The binder covers a mostly helical surface on DhaM, the phosphoryl donor subunit of PEP-dependent dihydroxyacetone kinase 1 from Listeria innocua serovar 6a. A methionine, a threonine and an isoleucine line one target helix, with glutamates along one side and a phenylalanine from a neighbouring helix on the other. All the structures described here, and every gain, loss or tie, are computational estimates and not measurements.

Target sequence: MAKPYGVVIISHSKDVAKGVHDIIKEIAPDVSITHAGGTEDGRIGTSFDTVNEAIESNEADKVYTFYDLGSAKMNIETVEEISEKEIILFNAPILEGAYATAAQIQMDEKPEVIAANLKTIEIK

Starting minibinder, 63 residues: ESLYERRLDALKKSSDPLARRLARFFERLKEKYGEEAEDNFEEFGDFFREHFDDEELKEAFNQ

Folding the sequences together gives this model.
Amino acid sequence: MAKPYGVVIISHSKDVAKGVHDIIKEIAPDVSITHAGGTEDGRIGTSFDTVNEAIESNEADKVYTFYDLGSAKMNIETVEEISEKEIILFNAPILEGAYATAAQIQMDEKPEVIAANLKTIEIK
Amino acid sequence: ESLYERRLDALKKSSDPLARRLARFFERLKEKYGEEAEDNFEEFGDFFREHFDDEELKEAFNQ
């Protein structure tokens, strides 16, 4: 059965987003993990279109999102205004947050526990 | 009077509740992120024109 939650990784760098995805894919094979990084032409930055595609193409209707810089967060917030999905943002270190969350989803952890754990690593 | 300001104002005056909600959202985004939010607004407008059929919202983005 598909997991009820997915993970989306958004970075200003295409290579960072892909690298984080590849690391967590190995420990969370049943979790839908999508990523976006850089502009559509591969430059450093983010774009609404690539962020929206990563969120909407995720198999889950509820997604945890992890980002590295404010412009990535801005695009996630904009997608949230028009998406039917539940989009969950935590300001956590992108690799540590995504890895811990994907592992917990893989093991069918309760969402309130996942949120509590993410809060302990939230960047203030 | 920038294109961003004109288009945002058109959204604020729209009879469509979604348009007015989006206007308030993009105002908050501008306060939070500054000029990057204006680029984001333009990109959203381009995406919207390609993927949605709401003619009133499209007109606001064409101001």

The binder meets the target through its second and third helices. Each variant is built on the working design, the best so far, and compared with it. Substitutions carry forward only when the variant scores above it.

The first variant has phenylalanine in place of both Leu22 and Asn40, serine in place of Phe44 and glutamate in place of Asp46. It scores far below the starting design. On the third helix, Asn40 originally hydrogen bonds to target Asn75 and Thr78, while Phe44 rests against target Phe48, Thr78 and Ile82. The variant cannot be placed reliably on the target. Loss of the nonpolar cover at position 44 is a plausible cause, though the other substitutions may contribute.

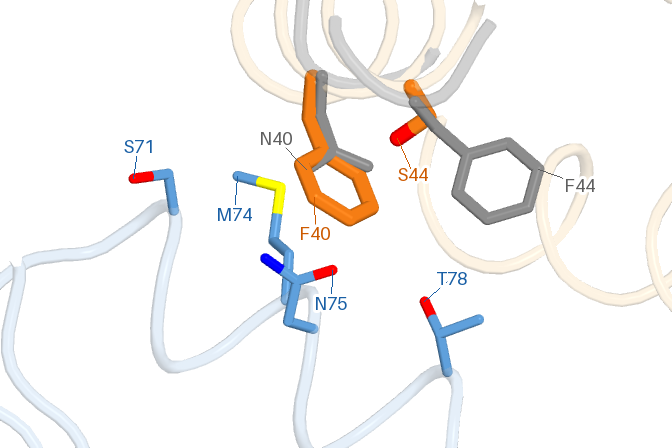
Phenylalanine in place of Asn40 and serine in place of Phe44 near target Ser71, Met74, Asn75 and Thr78, with the old binder overlaid on the new pose, old side chains gray, new ones orange and target residues blue. Each close-up shows one of several predicted models, with close polar atoms joined by dashes; the discussion ignores those that don't recur across predictions.

Histidine in place of Phe25, on the second helix, scores above the starting design and gives the new working design. Either ring lies against target Glu77, Thr78 and Glu81, but histidine also hydrogen bonds to Thr78. Binder Arg28 gains a salt bridge to target Glu81, while Phe26, Leu29 and Tyr33 lose some packing. A ring with polar nitrogens probably suits this pocket of hydroxyl and carboxylate groups better than a pure hydrocarbon does.

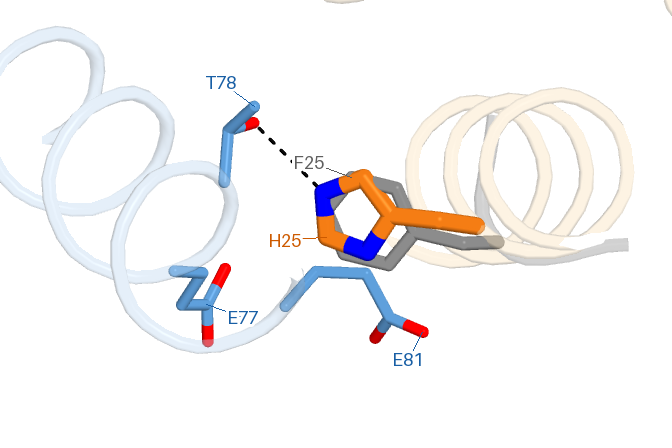
Histidine in place of Phe25, beside target Glu77, Thr78 and Glu81.

With glutamine in place of His25, glutamate in place of Arg28, arginine in place of Lys32 and isoleucine in place of Asn40, the next variant scores far below the working design. Its pose is too uncertain for new contacts to be read. It removes the histidine ring and puts a negative charge where Arg28 pairs with target Glu81, either of which could be costly.

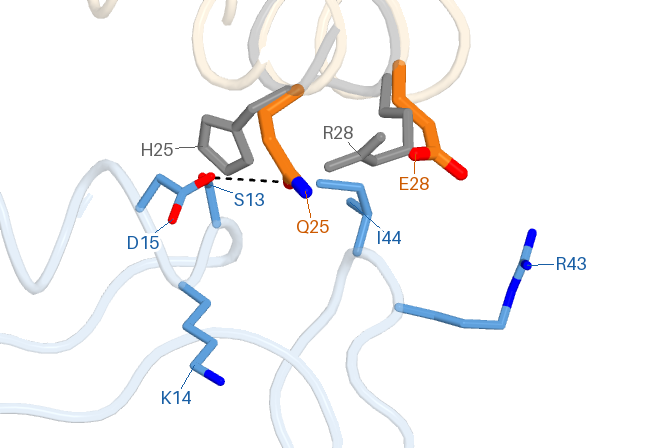
Glutamine in place of His25 and glutamate in place of Arg28, with the old binder overlaid on the new pose and target Ser13, Lys14, Asp15, Arg43 and Ile44 drawn.

Another variant combines methionine in place of both Leu22 and Phe44, lysine in place of Leu29 and glutamate in place of Lys32. It scores below the working design. The methionines keep their predecessors' contacts, Met22 with target Ile82 and Met44 with target Phe48 and Thr78. Lys29 takes over the salt bridge to target Glu77 from position 32, where the new glutamate now sits near that same acid. Repulsion is possible, but the contacts single out no cause.

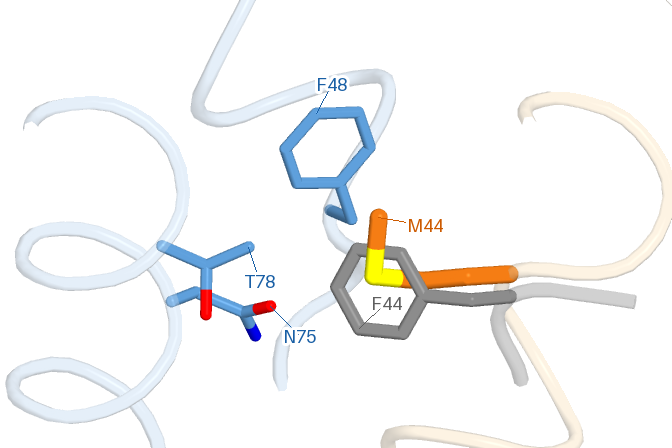
Methionine in place of Phe44, near target Phe48, Asn75 and Thr78.

Lysine in place of both Leu29 and Glu31, glutamate in place of Lys32 and asparagine in place of His51 together score about level with the working design. Lys29 again pairs with target Glu77. Position 32 lies between opposite target charges: lysine is attracted to Glu77 and repelled by Lys73, and glutamate here reverses the arrangement, perhaps an even trade. Positions 31 and 51 make no lasting contact with the target.

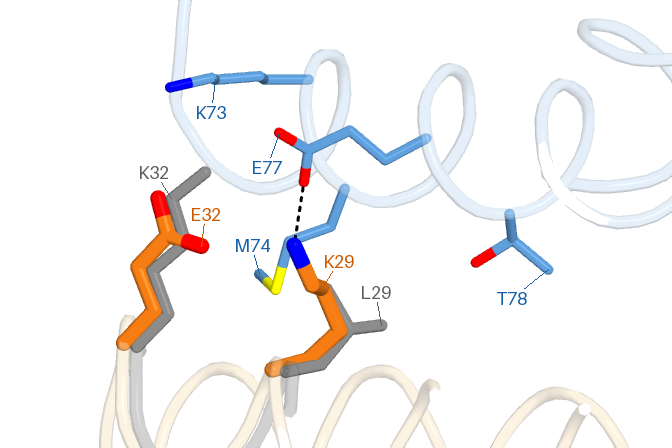
Glutamate in place of Lys32 and lysine in place of Leu29, with target Lys73, Met74, Glu77 and Thr78.

A variant carrying methionine in place of Leu22, lysine in place of Leu29, leucine in place of Phe44 and proline in place of Asp46 scores far below the working design. Leu44 touches target Phe48 but no longer reaches Thr78. Lys29 hydrogen bonds to target Thr78 and the backbone of Met74, without a salt bridge. Proline lacks the amide hydrogen that helical bonding needs, so Pro46 may disturb the third helix even though it stays clear of the target.

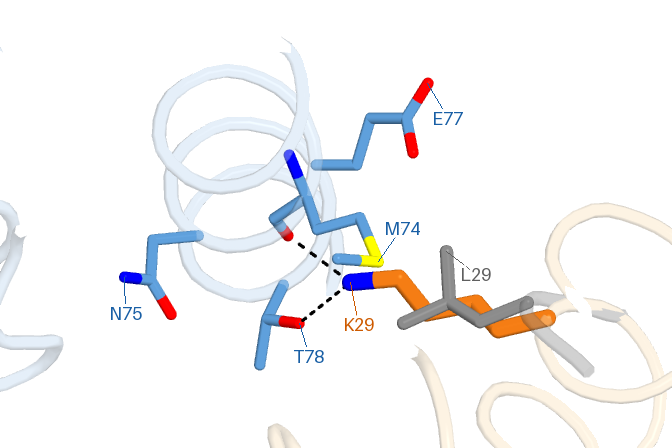
Lysine in place of Leu29, with target Met74, Asn75, Glu77 and Thr78.

Leucine in place of Asn40, paired with methionine in place of Phe44, scores above the working design, and both substitutions carry forward. Position 40 gives up its hydrogen bond to target Asn75 but extends its nonpolar contact from Met74 to Phe48 and Thr78. Met44 keeps the phenylalanine's partners, and binder Phe26 and Leu29 regain contact with target Thr78 and Met74, respectively. Fuller burial of this hydrophobic patch is a likely explanation, although neither substitution is tested alone.

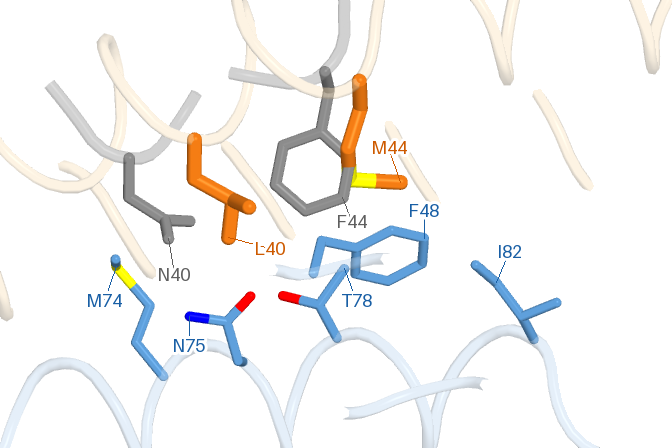
Leucine in place of Asn40 and methionine in place of Phe44, with target Phe48, Met74, Asn75, Thr78 and Ile82.

Putting lysine in place of both Arg21 and Leu29 leaves the score essentially unchanged. Lys21 holds target Glu81 as arginine does, through a salt bridge and a hydrogen bond to its backbone. Lys29 stays against target Met74 and pairs with Glu77, but binder Lys32 and Tyr33 lose their bonds to that glutamate. It appears simply to change partners.

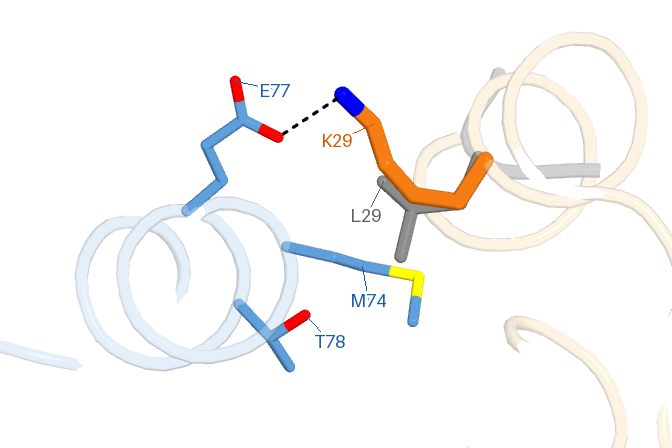
Lysine in place of Leu29, beside target Met74, Glu77 and Thr78.

With phenylalanine in place of Leu29 and tyrosine in place of Glu43, the binder scores far below the working design. Before the change, Leu29 touches target Met74 and Glu43 hydrogen bonds to the backbone of target Phe48. Afterwards no dependable pose emerges. The bulky rings may crowd the interface, or the backbone bond may be missed.

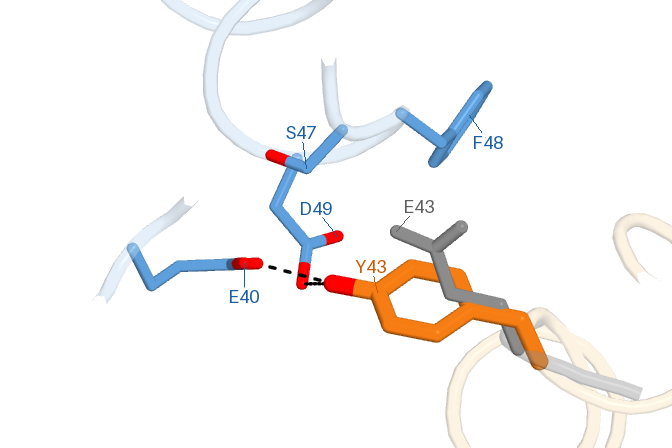
Tyrosine in place of Glu43, with target Glu40, Ser47, Phe48 and Asp49.

The next variant has lysine in place of both Glu27 and Leu29, leucine in place of Phe41 and asparagine in place of His51, and it roughly ties with the working design. Of these positions, only 29 steadily touches the target, and its lysine again takes Glu77 from binder Lys32 and Tyr33. New hydrogen bonds from Tyr33 to the backbone of target Gly70 and from Glu43 to target Ser47 may offset the loss of the Arg28 salt bridge.

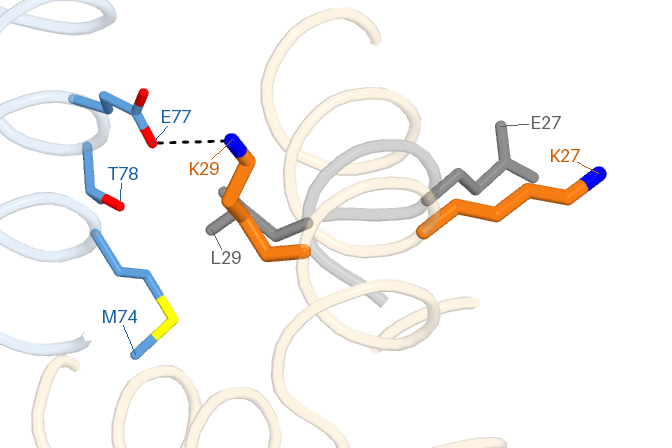
Lysine in place of Leu29 and Glu27, with target Met74, Glu77 and Thr78.

Asparagine in place of Leu18, together with valine in place of Met44, scores far below the working design. The short valine retains target Phe48 but loses Thr78, as leucine does at this position, and its branched side chain is less suited to a helix. Leu18 only grazes target Glu81 and Asn18 makes no stable contact, while binder Arg21 and Arg28 each lose a bond to that glutamate. Either substitution could account for the drop.

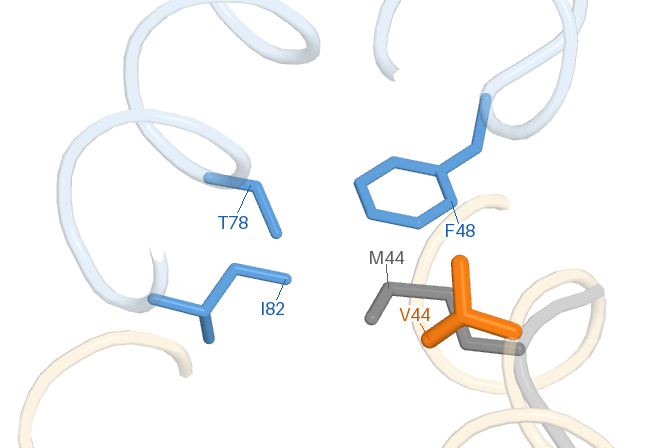
Valine in place of Met44, near target Phe48, Thr78 and Ile82.

On its own, lysine in place of Leu29 scores about the same as the working design. Its hydrocarbon stem stands in for leucine against target Met74 while its charged tip reaches Glu77, and binder Lys32 and Tyr33 once more let go of that residue. A new salt bridge evidently need not raise predicted affinity when it displaces existing bonds.

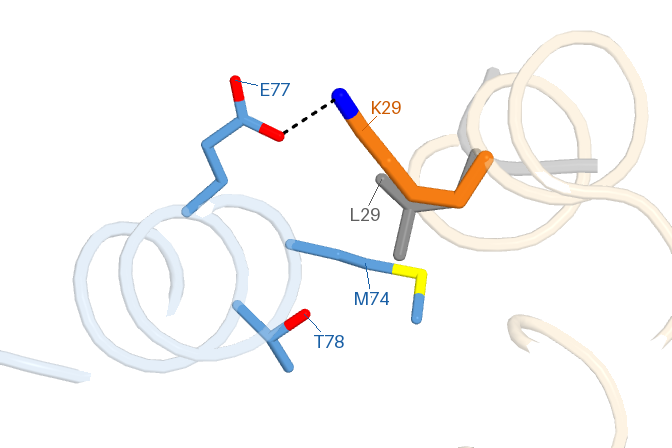
Lysine in place of Leu29, near target Met74, Glu77 and Thr78.

A variant with phenylalanine in place of both Leu40 and Met44, threonine in place of Glu43 and isoleucine in place of Phe47 scores slightly below the working design. Phe40 touches target Met74 and Asn75 but misses leucine's contacts with Phe48 and Thr78, and Thr43 loses the backbone hydrogen bond. Position 47 shifts from target Ile82 to Phe48. Phe44 still spans target Phe48 and Thr78, which may keep the loss small.

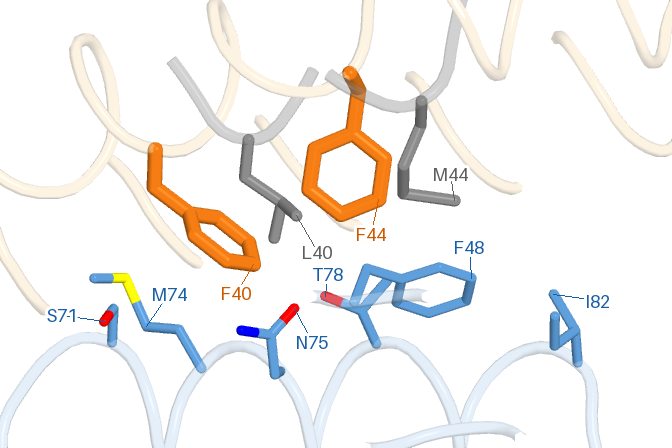
Phenylalanine in place of Leu40 and Met44, with target Phe48, Ser71, Met74, Asn75, Thr78 and Ile82.

Lysine in place of Arg21 and arginine in place of Lys30 score on a par with the working design. Both preserve charge. Lys21 keeps the hydrogen bond to the backbone of target Glu81 and leans against that residue, here without the salt bridge. Position 30 has no regular partner on the target in either form.

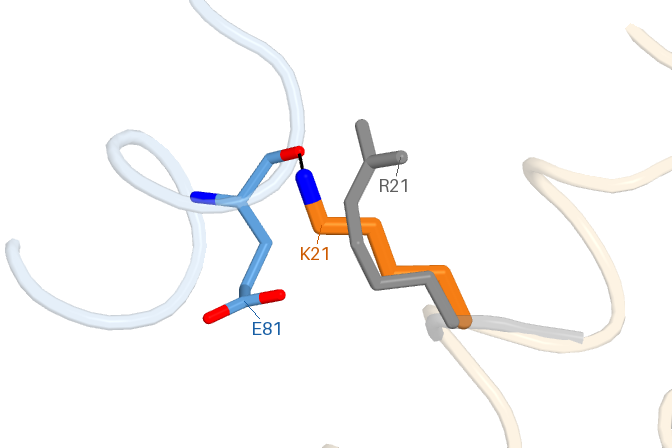
Lysine in place of Arg21, beside target Glu81.

Lysine in place of both Arg21 and Leu29, glutamate in place of Lys32 and valine in place of Leu57 give a variant that scores above the working design and replaces it. Lys21 holds target Glu81, Lys29 engages target Met74 and Glu77, and binder Glu43 gains packing against target Phe48. The lysine pair alone makes no difference, which points to Glu32, Val57 or their interplay with the lysines. Yet Glu32 sits near the like charge of target Glu77, and Val57, on the fourth helix, is off the interface. The contacts do not explain this gain.

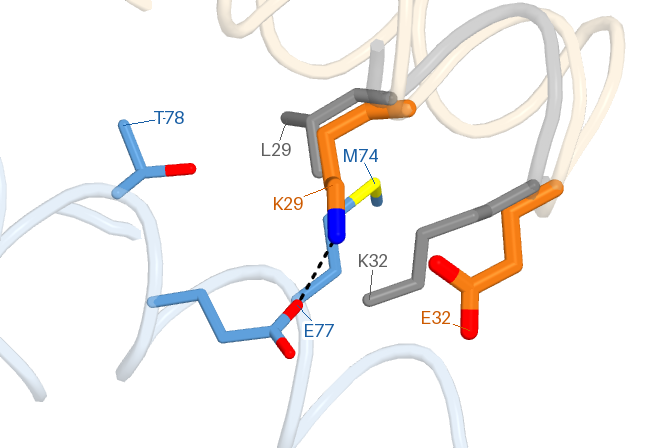
Lysine in place of Leu29 and glutamate in place of Lys32, with target Met74, Glu77 and Thr78.

This variant is the best overall, scoring far above the starting design with a confidently predicted interface. It differs from the start by Lys21, His25, Lys29, Glu32, Leu40, Met44 and Val57.

Final sequence: ESLYERRLDALKKSSDPLARKLARHFERKKEEYGEEAEDLFEEMGDFFREHFDDEEVKEAFNQ

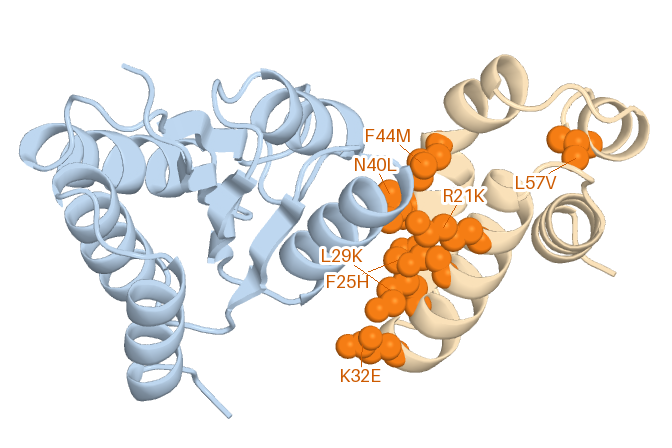
The final complex, with the target pale blue, the binder pale orange and side chains that differ from the start as orange spheres.

The predictions favor a binder whose third helix lays nonpolar side chains over target Phe48, Met74 and Thr78. Leucine at 40 with methionine at 44 is the preferred pairing, and position 44 seems to need enough reach to touch both Phe48 and Thr78, as methionine and phenylalanine do. Around this core, binder Leu22 and Phe47 cover target Ile82, Tyr33 covers target Gly70 and Met74, and Glu43 bonds to the backbone of target Phe48.

On the second helix, the predictions favor histidine at 25, a ring that can hydrogen bond to target Thr78. They also favor keeping positive side chains at 21 and 28 facing target Glu81, and a lysine at 29 or 32 for target Glu77, with no benefit from having both. They disfavor variants with serine, valine or leucine at 44, proline within the third helix, glutamine at 25 with glutamate at 28, or aromatic rings at both 29 and 43, though each of these warnings comes from substitutions made in combination.